# Substitutions in a minibinder against a Mesorhizobium DUF982 protein

Target, a DUF982 domain-containing protein from Mesorhizobium: MTTDTFSEVVFVEDAPFGVRSVGSVMDAIEFLEEWPVERRGGLHMDASEKCCAAYDGRCPVEVARKAFASWARRIGIYACAPPSAPLLEDGDNTRIVKFADA

Starting design, a 72-residue minibinder: SYHPSRRLYARPVEANGRTYWLYVLFDGDNAYSWIDIDGEYVAEDLGEVSPEERLEAFLRARERYRRRLLAQ

The site includes a target strand carrying F17, V19, R20 and S21, nearby helical glutamates E30 and E34, and a stretch from P82 to F99. The binder's first strand pairs with the target's V19 and S21, while its other strands and its helix supply side-chain contacts. All structures and binding changes here come from computer prediction, not measurement.

## R7->K/F26->M/E40->R/V42->P

Problem: Would R7->K/F26->M/E40->R/V42->P be predicted to bind more weakly than the starting design, or more strongly?

Solution: Far more weakly, most likely; the variant cannot be placed reliably. In the starting binder, R7 forms salt bridges with target E30 and E34, and F26 rests against target F17. Lysine shortens the reach, methionine removes a ring, and proline at 42 removes a backbone hydrogen-bond donor from the fourth strand. Any of these could contribute, as could the charge reversal at 40.

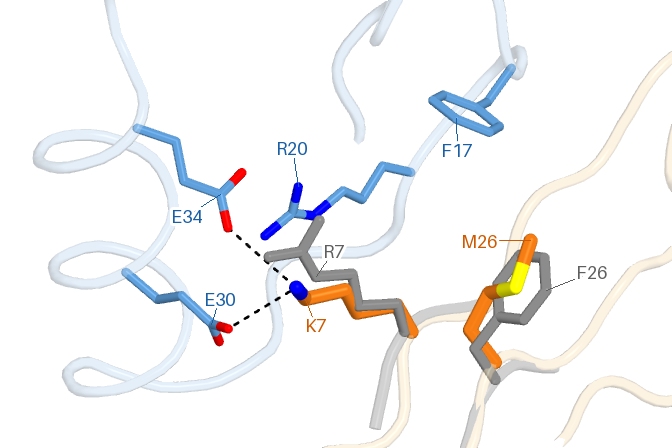
R7->K/F26->M near target F17, R20, E30 and E34, with old side chains gray, new ones orange and target residues blue. Only one of the repeated predictions is pictured each time, with dashes for its possible hydrogen bonds; the text counts only contacts that most of the models share.

## F26->L/F58->W

Problem: True or false: F26->L/F58->W would boost predicted affinity for the target.

Solution: False; predicted affinity drops sharply, and no dependable complex emerges. Both original phenylalanines, one on the binder's second strand and one on its helix, contact target F17. Leucine may leave a gap there, or tryptophan may crowd it.

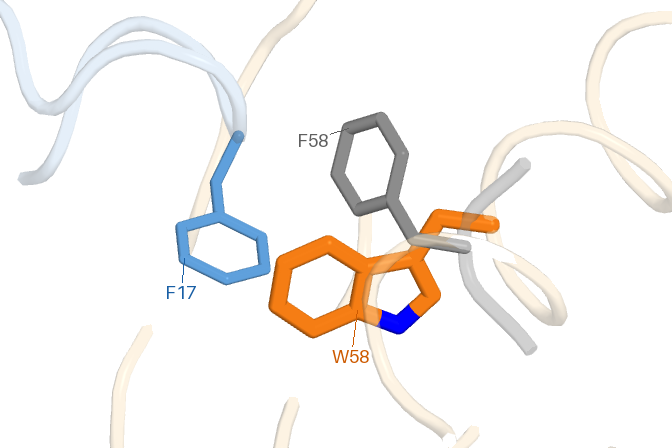
F58->W beside target F17.

## E40->D/L55->I

Problem: Predicted gain, loss or no change from E40->D/L55->I?

Solution: Loss. On the binder's helix, I55 meets target P16 and F17 just as leucine does, and position 40 makes no lasting contact either way. Elsewhere, binder Y41 gains target P86, but binder W34 leaves target I96 and binder D36 loses its hydrogen bond to target S84. The cost may be indirect.

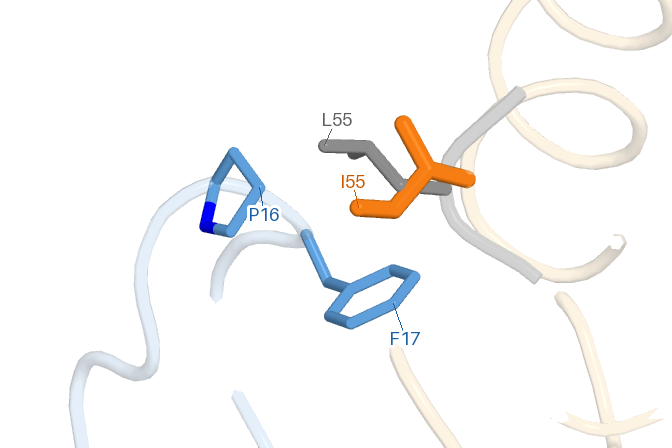
L55->I beside target P16 and F17.

## Y9->H/E40->D

Problem: Should Y9->H/E40->D bind more weakly than the best design so far, or more strongly?

Solution: More weakly, by prediction. On the binder's first strand, histidine keeps tyrosine's hydrogen bond to target D14 and its contacts with F17 and R20. However, binder R11 loses its bond to the F17 backbone, and W34 again leaves target I96. Both weakened variants with that last loss share E40->D, so histidine cannot take sole blame.

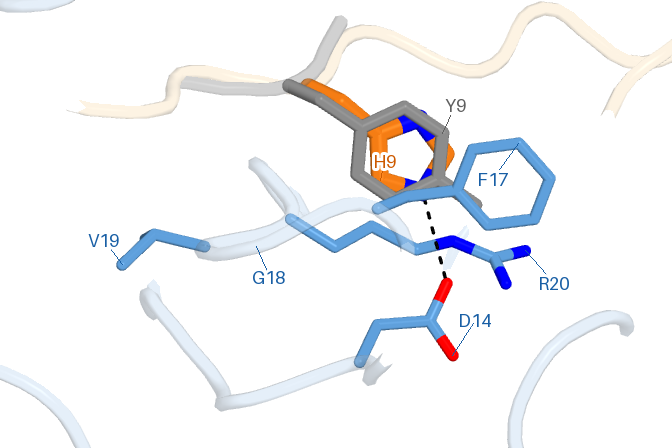
Y9->H near target D14, F17 and R20.

## A10->W

Problem: True or false: A10->W is expected to strengthen binding.

Solution: False; predicted affinity goes down. Binder position 10 keeps its backbone bond to target V19 and its contact with P82, and tryptophan adds side-chain contacts with target F11, V19 and A81. But the binder's own W21 loses P82. The large ring seems to displace a useful neighbour, so extra contacts need not mean a better fit.

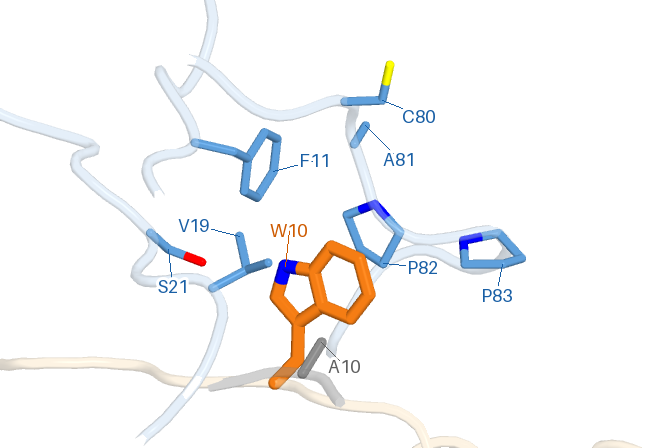
A10->W among target F11, V19, A81 and P82.

## R6->E/Y9->W/A10->I/Y41->F

Problem: Is a gain, a loss or no change predicted for R6->E/Y9->W/A10->I/Y41->F?

Solution: A large loss, with the binder's position left uncertain. Glutamate at 6 puts a negative charge where arginine pairs with target D90. Bulkier residues at 9 and 10 may crowd the strand pairing around target V19, and Y41, beside target F99, loses its hydroxyl. These effects cannot be separated.

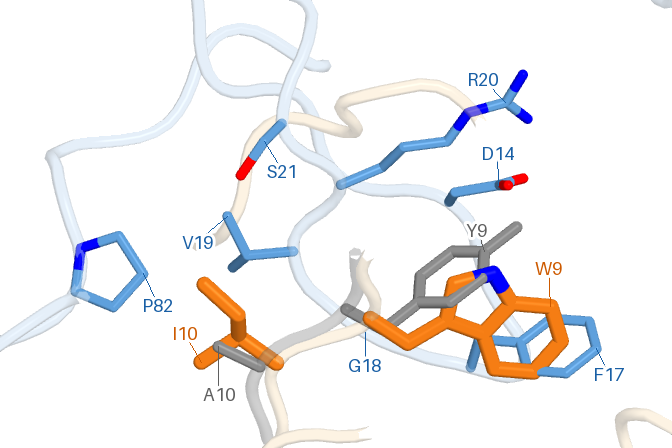
Y9->W/A10->I laid onto the earlier design's pose, near target D14, F17, V19, R20 and P82.

## R6->K/Y9->R/D27->K/Y32->W

Problem: Would R6->K/Y9->R/D27->K/Y32->W be expected to weaken binding, or strengthen it?

Solution: Weaken it greatly, most likely; no trustworthy arrangement is found. Arginine at binder position 9 would sit near target R20, inviting repulsion. The variant also alters R6, which pairs with target D90, D27, which hydrogen-bonds to target N93, and Y32, which only grazes target V97.

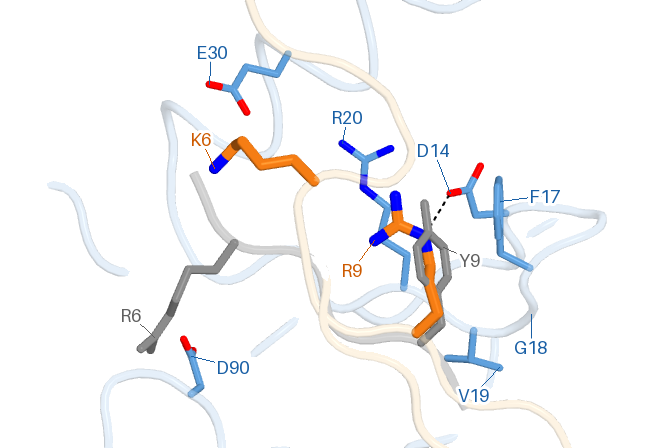
Y9->R/R6->K near target D14, F17, R20 and D90.

## Y9->M

Problem: True or false: Y9->M would raise the binder's computed affinity.

Solution: False; computed affinity falls steeply, and this substitution alone leaves the binding mode unresolved. Binder Y9 lays its ring against target F17 and R20 while hydrogen-bonding to D14. Methionine offers neither a ring nor a side-chain donor. Histidine offers both, which may explain why the earlier Y9->H variant stays in place, although weakened.

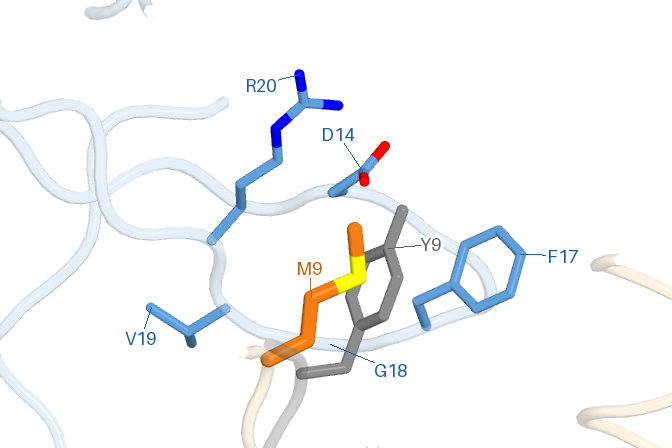
Y9->M beside target D14, F17 and R20.

## H3->Q/R6->L/Y9->V/L55->F

Problem: Gain, loss or no change in modelled binding from H3->Q/R6->L/Y9->V/L55->F?

Solution: A large loss, without a credible docking position. Valine lacks the ring and hydroxyl of binder Y9, making it a natural suspect. But leucine at 6 also removes the salt bridge to target D90, and phenylalanine at 55 adds bulk by target P16 and F17. Binder H3, in a loop, has no persistent contact to lose.

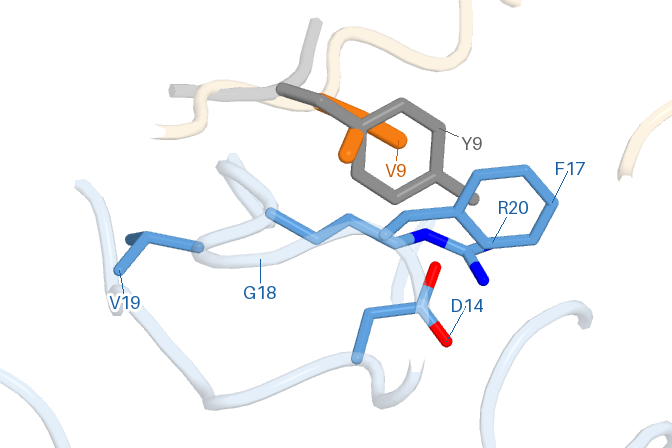
Y9->V near target D14, F17 and R20.

## Y65->F

Problem: Would the Y65->F variant bind more weakly than the best design so far, or more strongly?

Solution: More strongly, the prediction says, and it is carried forward. Neither residue at this position on the binder's helix touches the target consistently, so the contacts do not explain the gain. Removing the hydroxyl might improve packing within the binder.

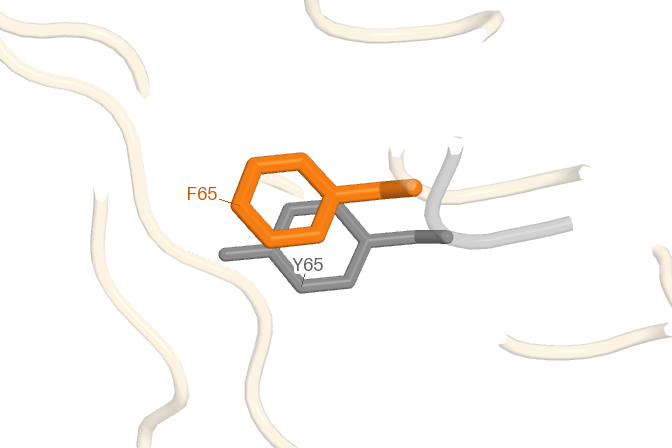
Y65->F, with no target residue close enough to be drawn.

## W21->L/Y41->I

Problem: True or false: W21->L/Y41->I is predicted to boost affinity.

Solution: False; predicted affinity plunges, and the complex becomes uncertain. Binder W21, on the second strand, covers target P82 and P83, whereas Y41 now only brushes target S84 and V97. Prolines stack well against aromatic rings, so losing tryptophan is a plausible cause, though it is not tested alone.

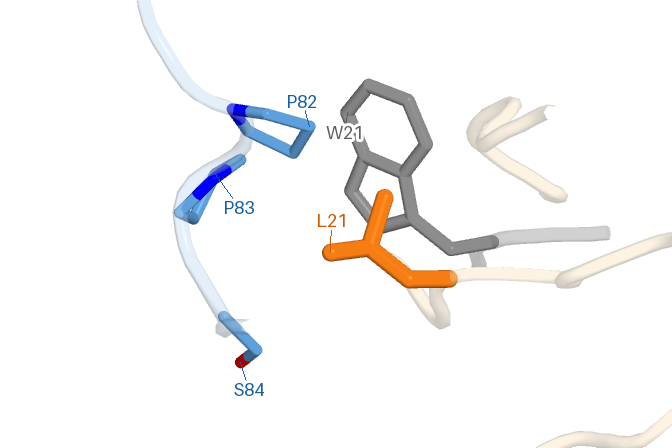
W21->L near target P82, P83 and S84.

## R54->Y

Problem: Predicted gain, loss or no change from R54->Y?

Solution: Loss. Arginine and tyrosine both reach from the binder's helix to target F17, but binder L8 loses its contact with target L88. Arginine's flexible, charged side chain may suit the face of F17 better than a rigid ring does.

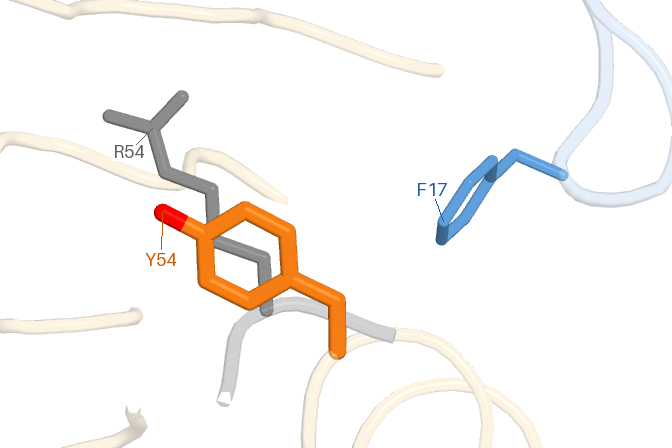
R54->Y beside target F17.

## R6->L/R7->N/F26->I/Y41->R

Problem: Is R6->L/R7->N/F26->I/Y41->R expected to bind more weakly than the best design so far, or more strongly?

Solution: Much more weakly, most likely, with no reliable placement. Binder R6 and Y41 make only glancing contacts at this stage. Asparagine at 7, however, cannot keep the salt bridge to target E34, and isoleucine at 26 removes a ring from beside target F17. Either could matter, as could the new charge at 41.

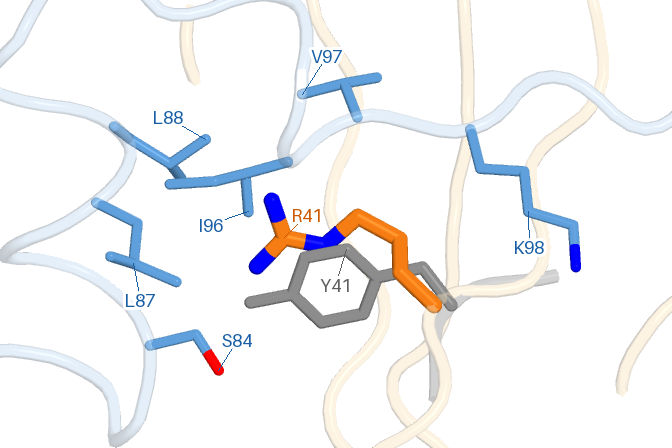
Y41->R laid onto the earlier design's pose, near target S84, L88, I96 and V97.

## L8->E/E44->A

Problem: True or false: L8->E/E44->A would improve modelled binding.

Solution: True; predicted affinity goes up, and both substitutions join Y65->F. Binder E8 keeps the backbone bond to target S21 but gives up leucine's packing against S21 and L88. Position 44 skims target F99 before and after. Elsewhere, binder Y41 gains target P86, while V42 and R68 gain F99. Removing the charge at 44 may help F99 settle in, but neither substitution is isolated.

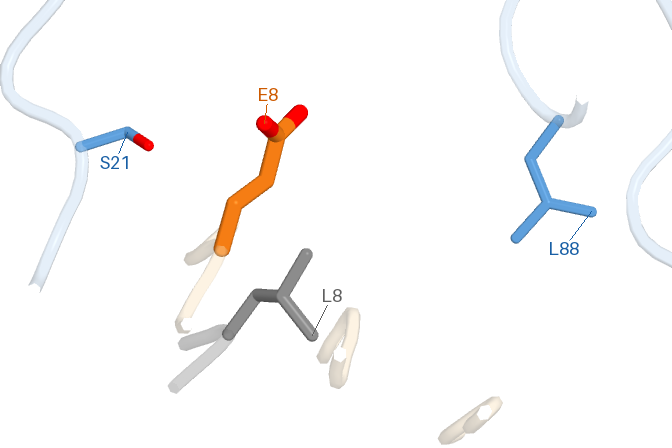
L8->E near target S21 and L88.

## R11->N/Y41->V

Problem: Gain, loss or no change in computed binding from R11->N/Y41->V?

Solution: Essentially no change, so the pair is not kept. Binder N11 retains the hydrogen bond to target F17's backbone and packs against that residue, but loses the bond to P16. Binder V41 keeps target P86, adds T94 and pairs its backbone with N93 and R95, while V42 and R68 lose target F99. The gains and losses may cancel.

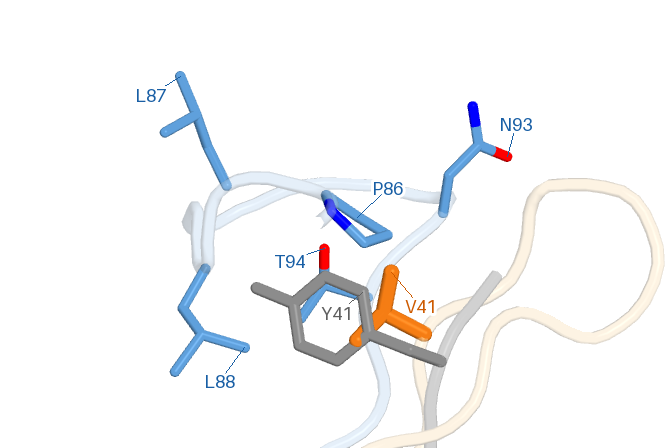
Y41->V near target P86, N93 and T94.

## V42->I

Problem: Would V42->I be predicted to weaken binding, or strengthen it?

Solution: Probably neither; it is roughly equal and is not kept. Both side chains are branched, hydrophobic and suited to the binder's fourth strand. Isoleucine, though larger, makes lighter contact with target F99 than valine does.

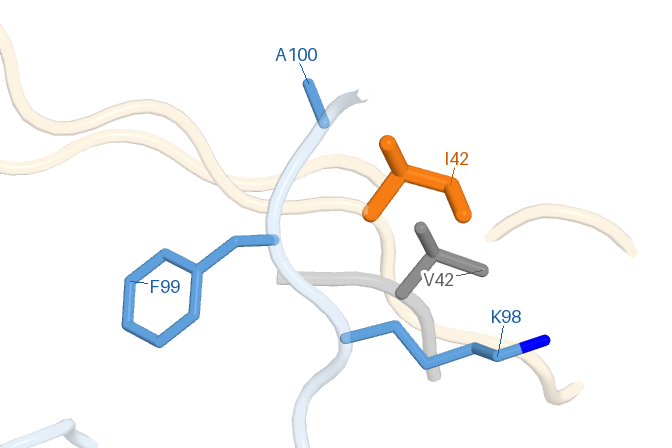
V42->I near target K98, F99 and A100.

## R64->N

Problem: True or false: R64->N would boost predicted affinity.

Solution: False; predicted affinity stays about level, and the variant is set aside. Arginine on the binder's helix only grazes target F99 and A102, so there seems little to lose when the shorter asparagine falls out of contact. Binder W34 trades target P86 for L87.

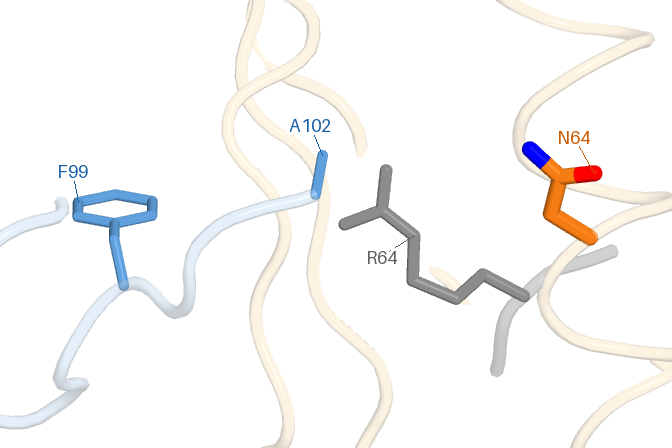
R64->N near target F99 and A102.

## E40->R/V42->I/R64->N/R68->F

Problem: Predicted gain, loss or no change from E40->R/V42->I/R64->N/R68->F?

Solution: Gain, and all four are kept. Binder Y41 and A43 form new backbone bonds, Y41 with target N93 and R95, and A43 with R95. Position 42 shifts from target F99 to R95 and V97, and R40 brushes N93. On the helix, N64 now contacts F99, and F68 keeps that contact while giving up arginine's salt bridge to target D101. Strand pairing combined with an enclosed F99 may explain the gain. V42->I and R64->N are each neutral alone, so the other substitutions, or the combination, probably matter.

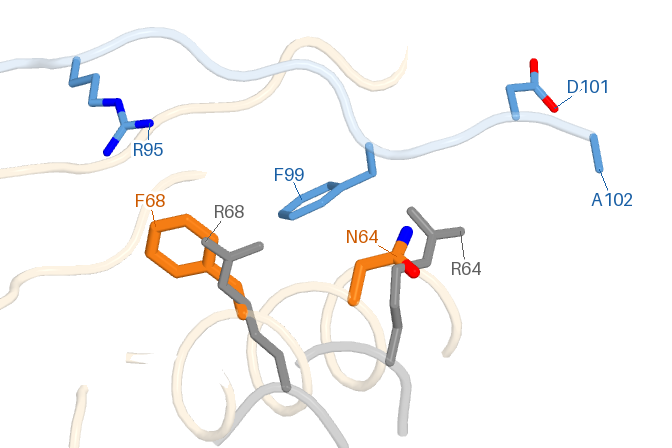
R68->F/R64->N near target R95, F99, D101 and A102.

## What this target wants from a binder

The best design overall carries L8->E/E40->R/V42->I/E44->A/R64->N/Y65->F/R68->F and is predicted to bind far better than the start, with a confidently modelled interface.

Final design: SYHPSRREYARPVEANGRTYWLYVLFDGDNAYSWIDIDGRYIAADLGEVSPEERLEAFLRARENFRRFLLAQ

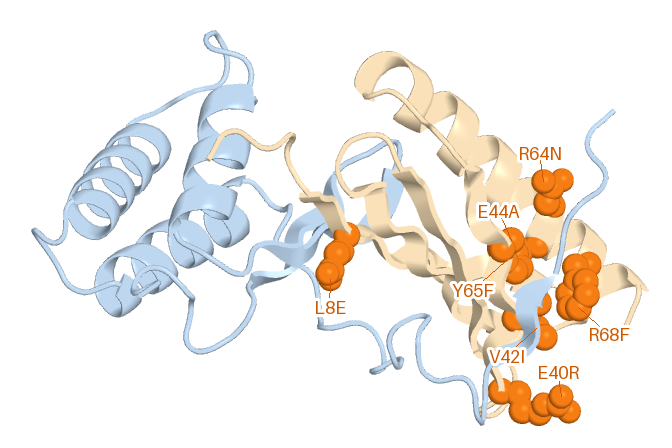
The whole final complex, with the target pale blue, the binder pale orange and side chains that differ from the start as orange spheres.

The predictions favor pairing with two target strands and surrounding two target phenylalanines. Binder E8 and A10 bond to the backbone at target S21 and V19, while Y41 and A43 pair along target N93 to V97. Target F17 sits among binder Y9, F26, R54, L55 and F58, and target F99 among binder A44, N64, F65 and F68.

In the binder, they favor a hydrogen-bonding ring at 9, a small residue at 10 and arginine over tyrosine at 54. Less directly, they support keeping R7 by target E34, W21 over target P82 and P83, and mostly hydrophobic side chains around both phenylalanines. The substitutions to avoid are those that strip the ring from 9, crowd 10 or rework several contacts around target F17 at once.